User: Here are the two sequences I'm starting from. The target is an Ig-like domain-containing protein from Nonomuraea, possibly one domain of a longer protein, and the binder is an antibody Fv.
Target: MVGWCIAVLGAAMLAAPSTQAAGGYICVTGEFSQGRVSAENCAGNGLRDVTVIIWYGDAGTYTCRNATFYPLASHLEATGCAV
Starting binder, HC then LC: VH: QVQLVQSGAEVKKPGSSVKVSCKASGGTFGGYPVSWVRQAPGQGLEWMGWILPKYGITNYAQKFQGRVIITADESSNTAYMELNSLKSEDTAVYYCAKPRQRVRDDSDAPPPFAMDIWGQGTMVTVSS VL: DIVLTQTPLSLPVSLGDQASISCRSSQSLEQFEFFIQLHWYLQKPGQSPKLLIYKASNRASGVPDRFSGSGSGTDFTLKISRVEAEDLGVYFCSQLGLQLHTTFGAGTKLELK

Predicted complex (target, then binder):
């Protein structure tokens, strides 16, 4: 998964640094299984190396390598997650 | 638990701006959302927006979009609400609020957007 | 855009009475997975609001057991089994929507007859 990063890499001599800032999410409820988080009523930002706080369900603070946020549903899918 | 201490009352003219502060005392914001709610005299509660101070992420009520700016300075444990282009209808008490710190994984603690801890309120009067 | 309609807007009581306050939402709140995000607050005269009930039925810390909340879907109720003087004030319901916007009901003033 390198689509957005490829655009940066594909630009010859693009001086702009990586646009990926450290981010995180807080979610009202969520599930964690096999390195994946599926969470609801989330607020936050970030695509990579994010912190995810799940308040109910599989409650805890997770570090996830990848995240996809669906803002209309306030839904988060994250992978590469560990407690 | 943390207490929220707000800045003092302000009297403003129409067309000006106000910036109300909300300081966490006895702790930090804890990475939790800080919400802003106002109440016009004799009226109900009106949610304005919230901020995640750790990330600077904001969410505003549609009514205030374009006029409100919510910010935070995590190093000073202070959140701010700035309301621009003031009108007399903006006369209100402005509150900040946050959830209490979660102390247990399986606790029945209030959810993160419930407003458990409230500041004392800041009266903003807009008069011509 | 969830609207909360509270009834009554004013509730005169005598001390010791049971009181019941209704909050009706324009949309079912149960469609927001796992937890009902319907909360109740009390604002006493001259004070900031205080959280009383969260997720429809859970009492906040320090709230006496004479307060109970119930309801699901679109209809929610706050009950006070035996009103005391410190219970007087304005009660607000609130909800958290899908976009994490909060809305409040207009309030119910609990006051002495």
């Amino acid at each position: 998964m390198v689509g957005w990063c490829i655009a940066v890499l594909g630009a010859a001599m693009l001086a702009a640094p990586s646009t990926q800032a450290a981010g995180g999410y807080i979610c009202v409820t969520g599930e964690f299984s096999q390195g994946r988080v599926s969470a609801e009523n989330c607020a936050g930002n970030g695509l990579r190396d994010v912190t995810v706080i799940i308040w109910y369900g599989d409650a805890g603070t997770y570090t996830c390598r990848n995240a996809t946020f669906y803002p209309l549903a306030s839904h988060l899918e994250a992978t590469g997650c560990a407690v | 638990q943390v207490q929220l201490v707000q800045s003092g009352a302000e009297v403003k003219k129409p067309g000006s701006s106000v910036k109300v502060s909300c300081k966490a005392s006895g702790g930090t914001f804890g990475g939790y959302p800080v919400s802003w709610v106002r109440q016009a005299p004799g009226q109900g509660l009106e949610w304005m927006g919230w901020i995640l101070p750790k990330y600077g992420i904001t969410n505003y009520a549609q009514k205030f979009q374009g006029r409100v700016i919510i910010t935070a300075d995590e190093s000073s444990n202070t959140a701010y609400m700035e309301l621009n282009s003031l009108k007399s209808e903006d006369t209100a008490v402005y509150y900040c609020a946050k959830p209490r710190q979660r102390v247990r994984d399986d606790s029945d603690a209030p959810p993160p957007f419930a407003m458990d801890i409230w500041g004392q309120g800041t009266m903003v009067t807009v008069s011509s | 855009d969830i609207v909360l309609t509270q009834t009554p807007l004013s509730l005169p009581v005598s001390l010791g009475d049971q009181a019941s306050i209704s909050c009706r939402s324009s949309q079912s709140l149960e469609q927001f997975e796992f937890f009902i995000q319907l909360h109740w607050y009390l604002q006493k005269p001259g004070q900031s609001p205080k959280l009383l009930i969260y997720k429809a039925s859970n009492r906040a810390s320090g709230v006496p057991d004479r307060f109970s909340g119930s309801g699901s879907g679109t209809d929610f109720t706050l009950k006070i089994s035996r009103v005391e003087a410190e219970d007087l004030g304005v009660y607000f319901c609130s909800q958290l929507g899908l976009q994490l916007h909060t809305t409040f009901g207009a309030g119910t003033k609990l006051e002495l007859k």
Where does the antibody sit, and how solid is that picture?

Reply: The structures, contacts and rankings here are all computed, and only experiments could confirm them. Numbering runs sequentially along each chain. The modelled site centres on target residues Ile26, Val28, Trp55 and Tyr56, a largely nonpolar and aromatic surface. Beside it lie target Asn41 to Ala43 on one stretch and Leu72 to Ser74 on another.

HC covers the centre. In CDR-H1, HC Tyr32 packs on target Ile26 and Trp55; in CDR-H2, HC Trp50, Leu52, Tyr55 and Ile57 lie along target Gly23 to Ile26 and Ala43 to Asn45. In CDR-H3, the side chain of HC Arg102 hydrogen-bonds to the backbone of target Trp55, and HC residues 109 to 113 cover target Trp55, Tyr56 and Val28. LC contributes mainly through CDR-L1 and CDR-L3, with LC Leu100 on target Asn41 and Ala43.

User: Take the first candidate, Y32A + A109L, both in HC. One swap trims a CDR-H1 tyrosine and the other enlarges a CDR-H3 alanine. How does it do?

Reply: It ranks better than the start, so both swaps are carried forward. HC Tyr32 packed on target Ile26 and Trp55, while Ala32 keeps only Trp55. HC Ala109 offered just a backbone hydrogen bond to target Tyr56; Leu109 keeps that bond and adds packing on target Trp55. The pose also shifts, bringing HC Pro33 and Trp50 onto target Ile26. Leucine's larger nonpolar side chain plausibly suits the tryptophan, but the swaps arrive together, so neither can claim the gain.

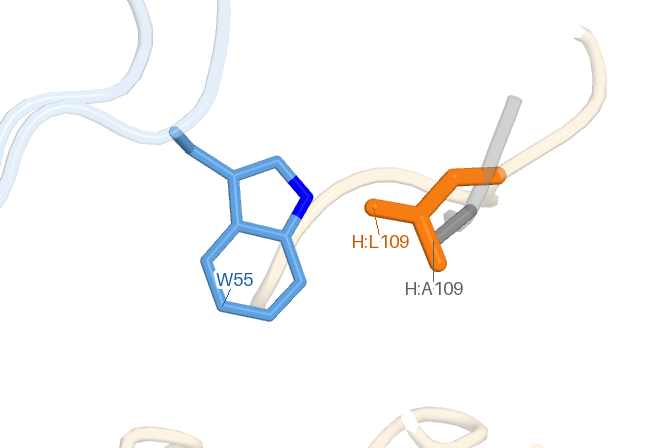
HC A109L beside target Trp55, with the old side chain in gray, the new one in orange and the target in blue. Each close-up shows one of several predicted models, with close polar atoms joined by dashes; the text follows the consensus of the predictions, so the two can differ.

User: With Ala32 and Leu109 in the working design, consider F32H in LC. That CDR-L1 phenylalanine only grazes target Asn41. What does histidine do there?

Reply: It ranks about level, and the working design keeps Phe32. Histidine does settle against target Asn41, which phenylalanine hardly touched. A polar ring beside a polar asparagine is reasonable chemistry, but the added contact brings no predicted benefit. Perhaps it is too marginal to matter.

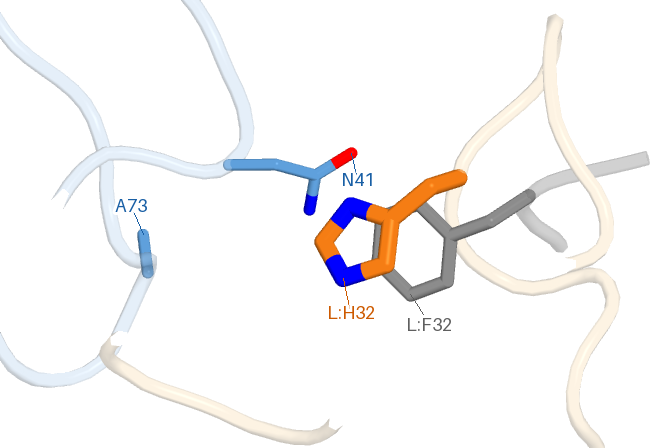
LC F32H, drawn with target Asn41 and Ala73.

User: Back to HC, in CDR-H2. Leu52 now packs on target Ile26 and Ile53. What about L52V?

Reply: This candidate is predicted to bind better, and Val52 joins the working design. The valine itself touches less: it still packs on target Ile26 but gives up Ile53. Around it, HC Ile57 gains packing on target Tyr25, and the backbone of HC Pro110 gains a hydrogen bond to target Tyr56. One reading is that a smaller nonpolar side chain still suits the isoleucine while its neighbours settle more favourably, though the contacts don't prove that link.

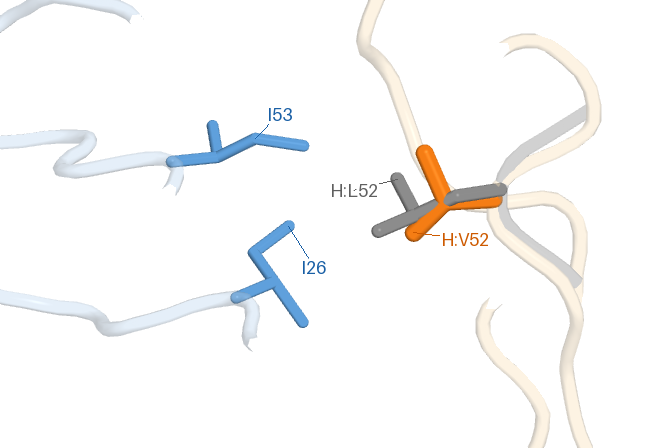
HC L52V, drawn with target Ile26 and Ile53.

User: Pro110 in CDR-H3 now makes backbone hydrogen bonds to both target Trp55 and Tyr56. Suppose the swap is P110D in HC.

Reply: It ranks far worse, so Pro110 stays. Asp110 forms a hydrogen bond to target Tyr56, but both of proline's backbone bonds disappear. The pose shifts too: HC Ala32 and Pro99 lose their packing on target Trp55, and HC Pro33 comes off target Ile26. New contacts from HC Ile57, Pro111 and Phe113 don't make up for this in the ranking. A charged side chain is probably costly beside so much nonpolar surface, and one new hydrogen bond seems not to repay it.

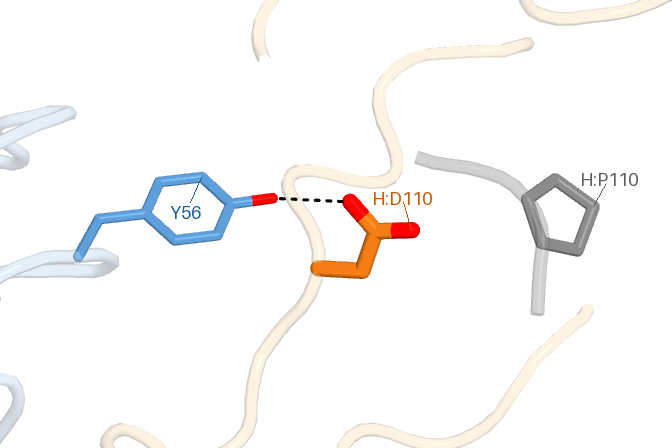
HC P110D with the old binder laid onto the new pose, drawn with target Tyr56.

User: Then take the same position with a large aromatic instead of a charge: P110W in HC.

Reply: That one also ranks far worse, and proline is retained. Trp110 merely brushes target Trp55 and makes neither of the backbone hydrogen bonds that Pro110 made. Nearby, HC Ala32 and Pro99 no longer pack on target Trp55, and the side chain of HC Arg102 loses its hydrogen bond to that residue's backbone. Tryptophan is much bulkier than proline, and the likeliest reading is that the loop can't take that bulk without giving up its contacts.

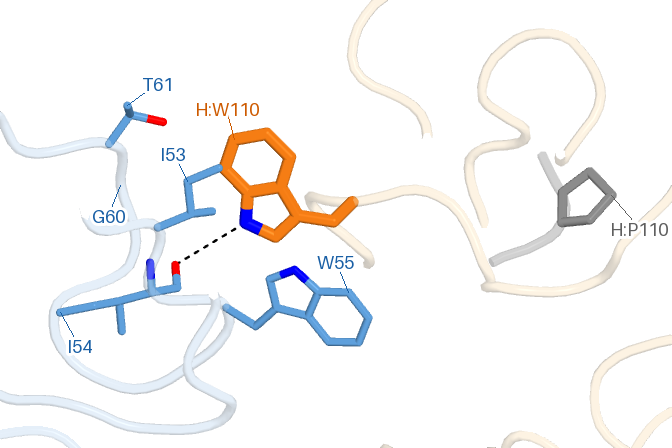
HC P110W with the old binder laid onto the new pose, drawn with target Ile53, Ile54, Trp55, Gly60 and Thr61.

User: Here is a pair in HC: A32G + P110F. Ala32 packs on target Trp55, and Pro110 still has its two backbone bonds. Where does this land?

Reply: It is predicted to bind worse, so neither swap is kept. Gly32 has almost no contact with target Trp55. Phe110 retains the backbone hydrogen bond to target Trp55 but not the one to Tyr56. HC Leu109 moves its packing from target Trp55 to Tyr56, and although HC Arg102 now packs on Trp55, HC Pro33 and Pro99 lose contacts. Glycine has no side chain to pack with, and phenylalanine is bulkier than proline; either could contribute, and this candidate can't separate them.

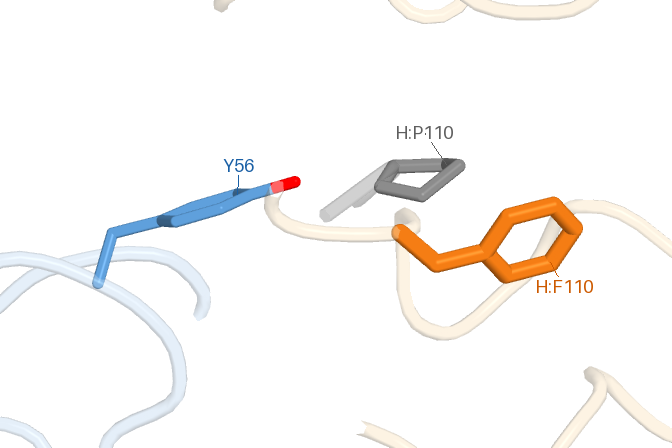
HC P110F from the paired candidate, drawn with target Tyr56.

User: Return to LC Phe32 in CDR-L1, which has no steady target contact in the working design. How does F32I compare?

Reply: The two are nearly tied, and Phe32 remains. Ile32 makes no steady contact either. Together with the histidine result, this suggests a position at the margin of the interface, where an aromatic, a polar ring or a smaller nonpolar side chain is tolerated about equally.

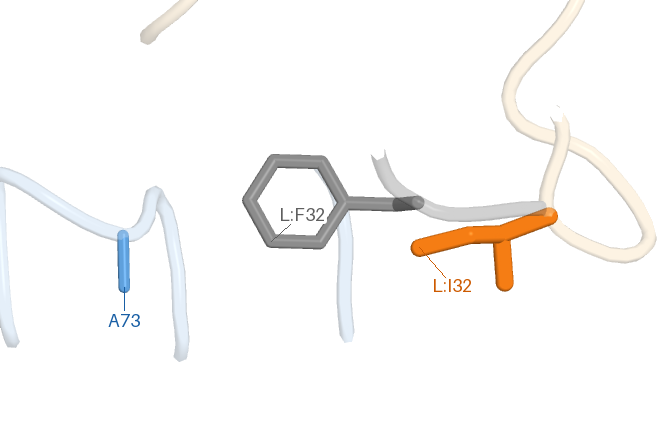
LC F32I, drawn with target Ala73.

User: HC Gly31, in CDR-H1, lies lightly against target Ile26, Ile53 and Trp55. Would G31L change much?

Reply: Not in the ranking, which is about even, so glycine stays. Leu31 has the same light touches and adds another at target Thr61, without firm packing anywhere. Elsewhere, LC Phe35 gains packing on target Tyr56 while HC Ala32 loses its hold on target Trp55. Extra nonpolar surface probably counts for little when it doesn't pack firmly.

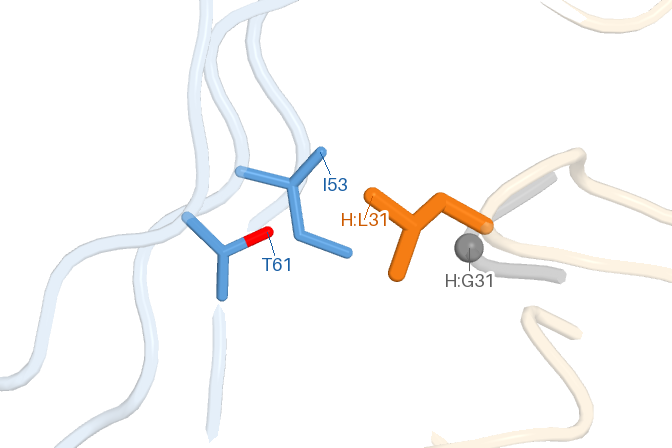
HC G31L, drawn with target Ile53 and Thr61.

User: Next to Pro110 is HC Pro111, which packs on target Tyr56. Consider P111Y.

Reply: The candidate ranks far worse, and Pro111 is kept. Tyr111 leaves target Tyr56 and packs on Val28 instead. The backbone hydrogen bonds from HC Leu109 to target Tyr56 and from HC Pro110 to target Trp55 both vanish, as does HC Pro99's packing on Trp55. HC Pro33 picks up Trp55, which isn't enough. The larger side chain probably disturbs this stretch of CDR-H3, whose backbone does much of the bonding.

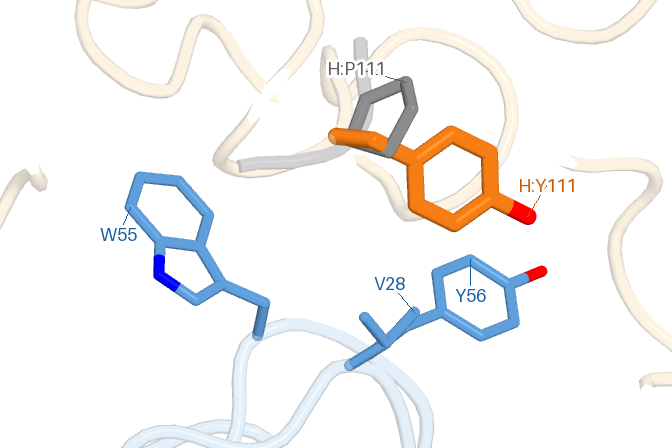
HC P111Y, drawn with target Val28, Trp55 and Tyr56.

User: Valine is much smaller than tyrosine and nonpolar like proline. So what about P111V in HC?

Reply: It too falls far behind the working design, and proline stays. Val111 has no steady target contact, so the packing on target Tyr56 is gone. HC Leu109 loses both its packing on target Trp55 and its backbone bond to Tyr56, and HC Arg102 loses its side-chain hydrogen bond to the backbone of Trp55. Since a small nonpolar residue fares as badly as a large aromatic one, size alone can't be the issue. Proline's rigid ring may be what holds the loop in place.

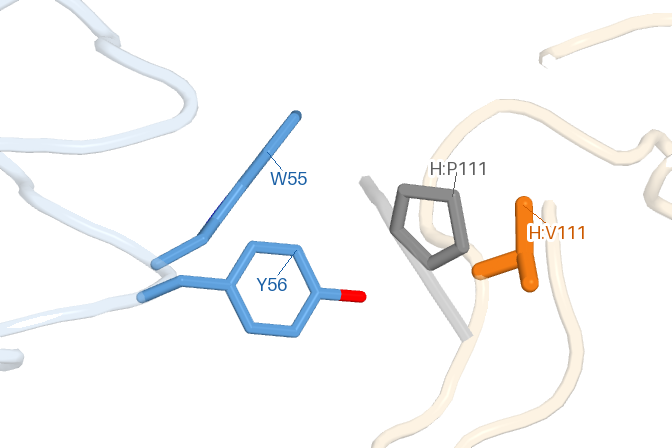
HC P111V, drawn with target Trp55 and Tyr56.

User: In CDR-H2, HC Ile57 packs on target Gly24 and Tyr25. Does I57M alter the picture?

Reply: The contacts change, but the ranking hardly does, and Ile57 remains. Met57 keeps target Gly24 and Tyr25 and reaches Thr51 and Ile53 as well. Across the interface, LC Gln99 loses its packing on target Pro71. Both side chains are nonpolar and of similar size, which may be why the exchange is nearly neutral.

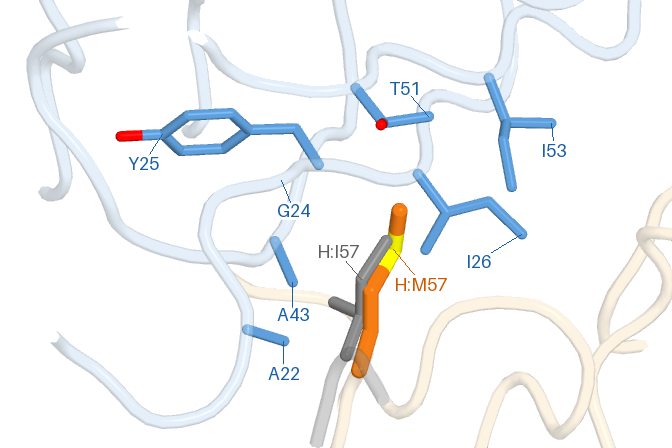
HC I57M, drawn with target Ala22, Gly24, Tyr25, Ile26, Ala43, Thr51 and Ile53.

User: Now LC Leu100 in CDR-L3, which packs on target Ile26, Asn41, Cys42 and Ala43. The swap is L100K.

Reply: This ranks worse, so Leu100 is retained. Lys100 still packs on target Asn41 and Ala43 but loses Ile26 and Cys42. LC Leu98 also comes off target Leu72 and Ala73, and LC Gln99 off Phe69, while HC Leu109 and LC Phe35 gain packing on Tyr56. A positive charge is a poor match for target Ile26 and its nonpolar surroundings, which likely accounts for some of the loss.

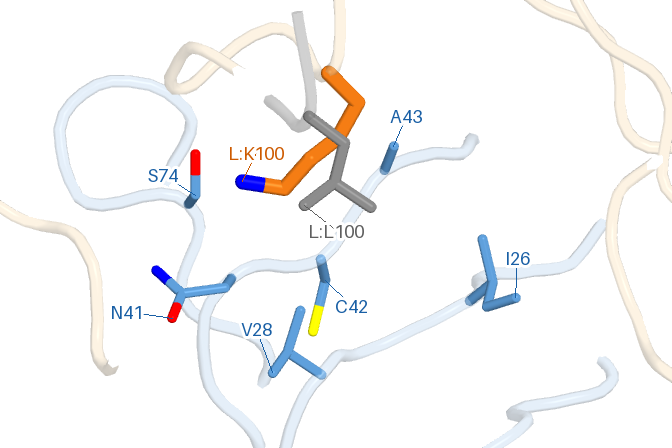
LC L100K, drawn with target Ile26, Val28, Asn41, Cys42, Ala43 and Ser74.

User: Its neighbour LC Gln99 packs on target Phe69 and Pro71, and its backbone hydrogen-bonds to target Ser74. What if the side chain is removed with Q99G?

Reply: The result is about equal, and Gln99 stays. Gly99 loses the packing on target Phe69 and Pro71 but keeps the backbone bond to Ser74. LC Leu98 drops its packing on target Leu72 and Ala73, while LC Phe35 gains Tyr56. The surviving backbone bond, which needs no side chain, may be the more useful part of this residue's contribution.

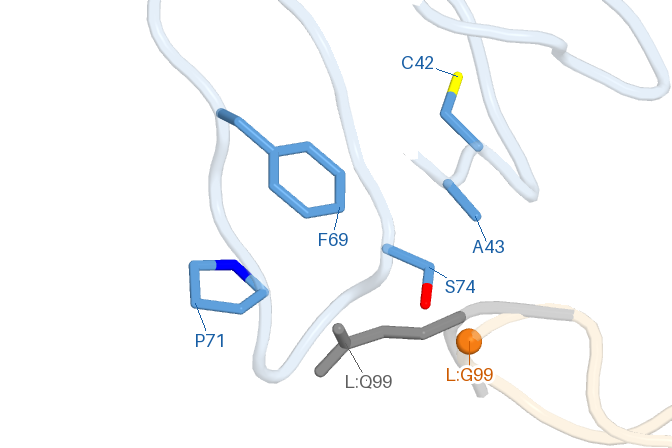
LC Q99G, drawn with target Cys42, Ala43, Phe69, Pro71 and Ser74.

User: Consider that glycine swap with a CDR-L1 partner: F35L + Q99G, both in LC. Phe35 packs on target Thr29.

Reply: Again there is no real separation from the working design, so neither swap is adopted. Leu35 leaves target Thr29 and only skims Asn41. Gly99 behaves as before, losing its side-chain packing and keeping the backbone bond to target Ser74. LC Leu98 loses Leu72 and Ala73, and LC Leu100 loses Ile26. The packing of Phe35 on Thr29 therefore seems to carry little weight, at least alongside Gly99.

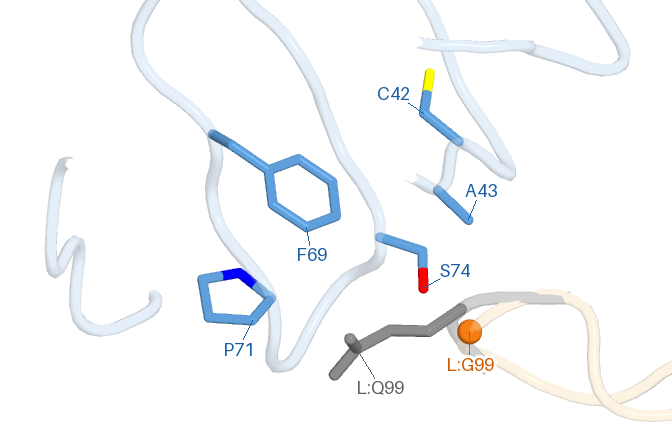
LC Q99G from the candidate that also carries F35L, drawn with target Cys42, Ala43, Phe69, Pro71 and Ser74.

User: HC Tyr55 in CDR-H2 packs on target Thr51, Ile53 and Thr61. How does Y55L do?

Reply: It ranks better, and Leu55 enters the working design. The leucine keeps target Thr51 and Ile53, gives up Thr61, and gains Gly24 and Tyr25. HC Ile57 adds Gly44, and LC Leu98 gains packing and a backbone hydrogen bond at Ser74. There are losses as well, including the backbone bond from HC Pro110 to target Tyr56. A fully nonpolar side chain probably suits Ile53 and its surroundings better than tyrosine, with its polar hydroxyl.

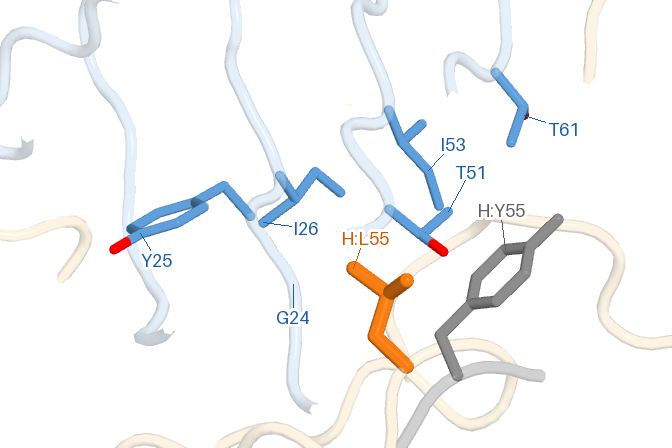
HC Y55L, drawn with target Gly24, Tyr25, Ile26, Thr51, Ile53 and Thr61.

User: LC Leu96 is in CDR-L3 but has no steady target contact. What does L96H bring?

Reply: Nothing the ranking can distinguish, so Leu96 stays. His96 has no steady contact either, although the backbone of LC Leu98 gains a hydrogen bond to target Asn41. With no direct contact before or after, a small effect is what one would expect.

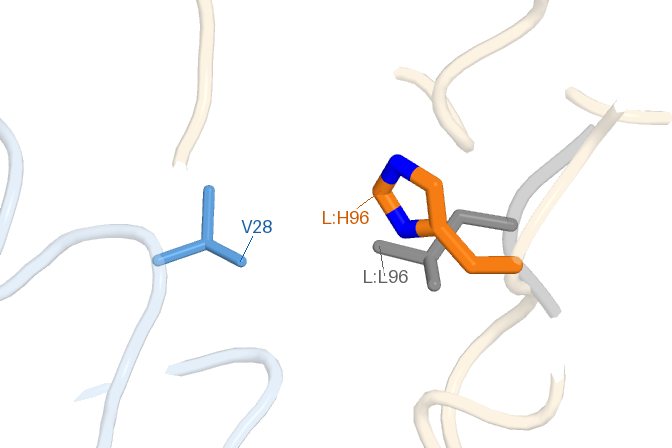
LC L96H, drawn with target Val28.

User: Try both chains at once: G31R in HC + L96P in LC. Arginine could reach further than glycine, and proline goes where histidine was just considered.

Reply: The pair is predicted to bind about as well as the working design, and neither swap is taken up. Arg31 packs on target Ile53 and hydrogen-bonds to Thr61. Pro96 has no steady contact, though the backbones of LC Gly97 and Leu98 gain bonds to target Asn41. Against that, HC Phe113 loses its packing on target Ile26. The new contacts look attractive but add no predicted advantage, and why they don't is unclear from the contacts.

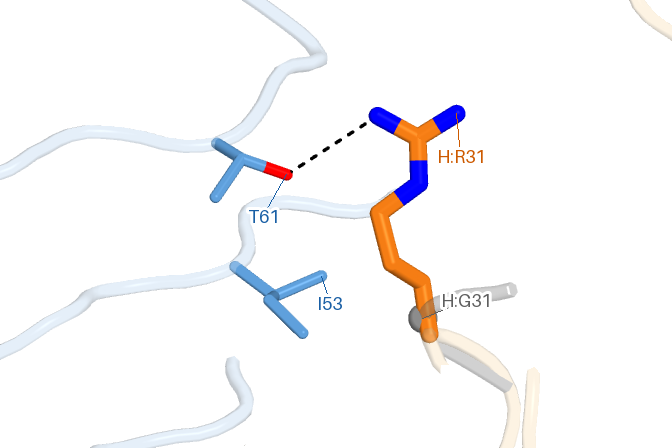
HC G31R from the paired candidate, drawn with target Ile53 and Thr61.

User: Consider another cross-chain pair, L109Q in HC + L96I in LC. HC Leu109 packs on target Trp55 and has a backbone bond to Tyr56.

Reply: It comes out about even, so both leucines stay. Gln109 loses the packing on target Trp55 but keeps the backbone hydrogen bond to Tyr56. HC Arg102 now packs on Trp55, which may offset some of the loss. Ile96 makes no steady contact, like Leu96. So the nonpolar side chain at HC 109 looks helpful at most, not essential.

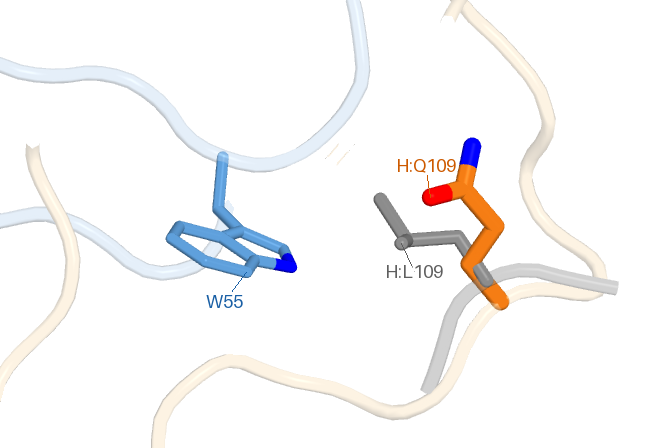
HC L109Q from the paired candidate, drawn with target Trp55.

User: Which design leads overall, and what separates it from the start?

Reply: The best is the working design with Y32A, L52V, Y55L and A109L, all in HC; LC is unchanged. It ranks far better than the start, and its modelled interface is predicted with confidence, though real binding remains untested.
Best design, HC then LC: VH: QVQLVQSGAEVKKPGSSVKVSCKASGGTFGGAPVSWVRQAPGQGLEWMGWIVPKLGITNYAQKFQGRVIITADESSNTAYMELNSLKSEDTAVYYCAKPRQRVRDDSDLPPPFAMDIWGQGTMVTVSS VL: DIVLTQTPLSLPVSLGDQASISCRSSQSLEQFEFFIQLHWYLQKPGQSPKLLIYKASNRASGVPDRFSGSGSGTDFTLKISRVEAEDLGVYFCSQLGLQLHTTFGAGTKLELK

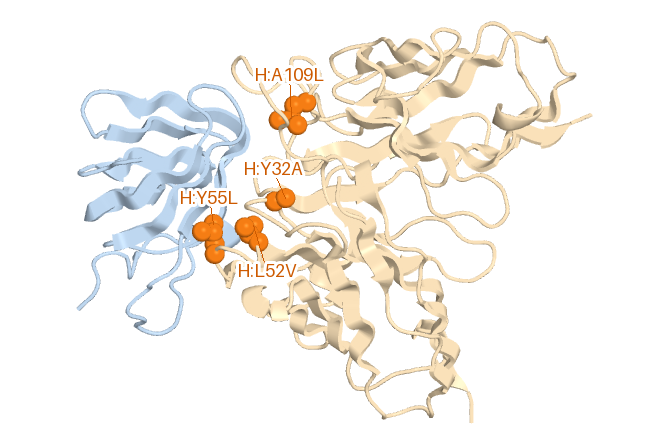
The whole final complex, with the target in pale blue, the binder in pale orange and the side chains that differ from the start as orange spheres.

User: So what does this target want from a binder?

Reply: The predictions favor a compact, nonpolar HC surface over target Ile26, Ile53 and Trp55, held by hydrogen bonds around Trp55 and Tyr56. In CDR-H2, they favor valine at HC 52 and leucine at HC 55; at HC 57, isoleucine and methionine serve about equally well.

In CDR-H3, keep proline at HC 110 and 111. Every replacement of HC Pro111 ranks far worse, whether large or small. At HC 110, aspartate and tryptophan do too, and phenylalanine ranks worse in a pair that leaves its own share uncertain. Preserve the side-chain bond from HC Arg102 to the backbone of Trp55; it is lost in two of the far worse candidates, though Arg102 itself is never varied.

Some lessons stay tentative. Alanine at HC 32 and leucine at HC 109 improve the ranking together, so their separate shares are unknown, and glutamine at HC 109 is tolerated in a pair.

On LC, a nonpolar residue at 100 is favored over lysine. LC 32 and 96 are permissive, as is HC 31, and LC 99 can lose its side chain if its backbone bond remains. LC Glu33 starts out close to target Glu40, a like-charge pairing that might be unfavourable, but no swap examines it.

Above all, avoid placing charge against the nonpolar surface or disturbing the two prolines, and don't count a new contact as a gain in itself: several candidates add contacts without ranking any better.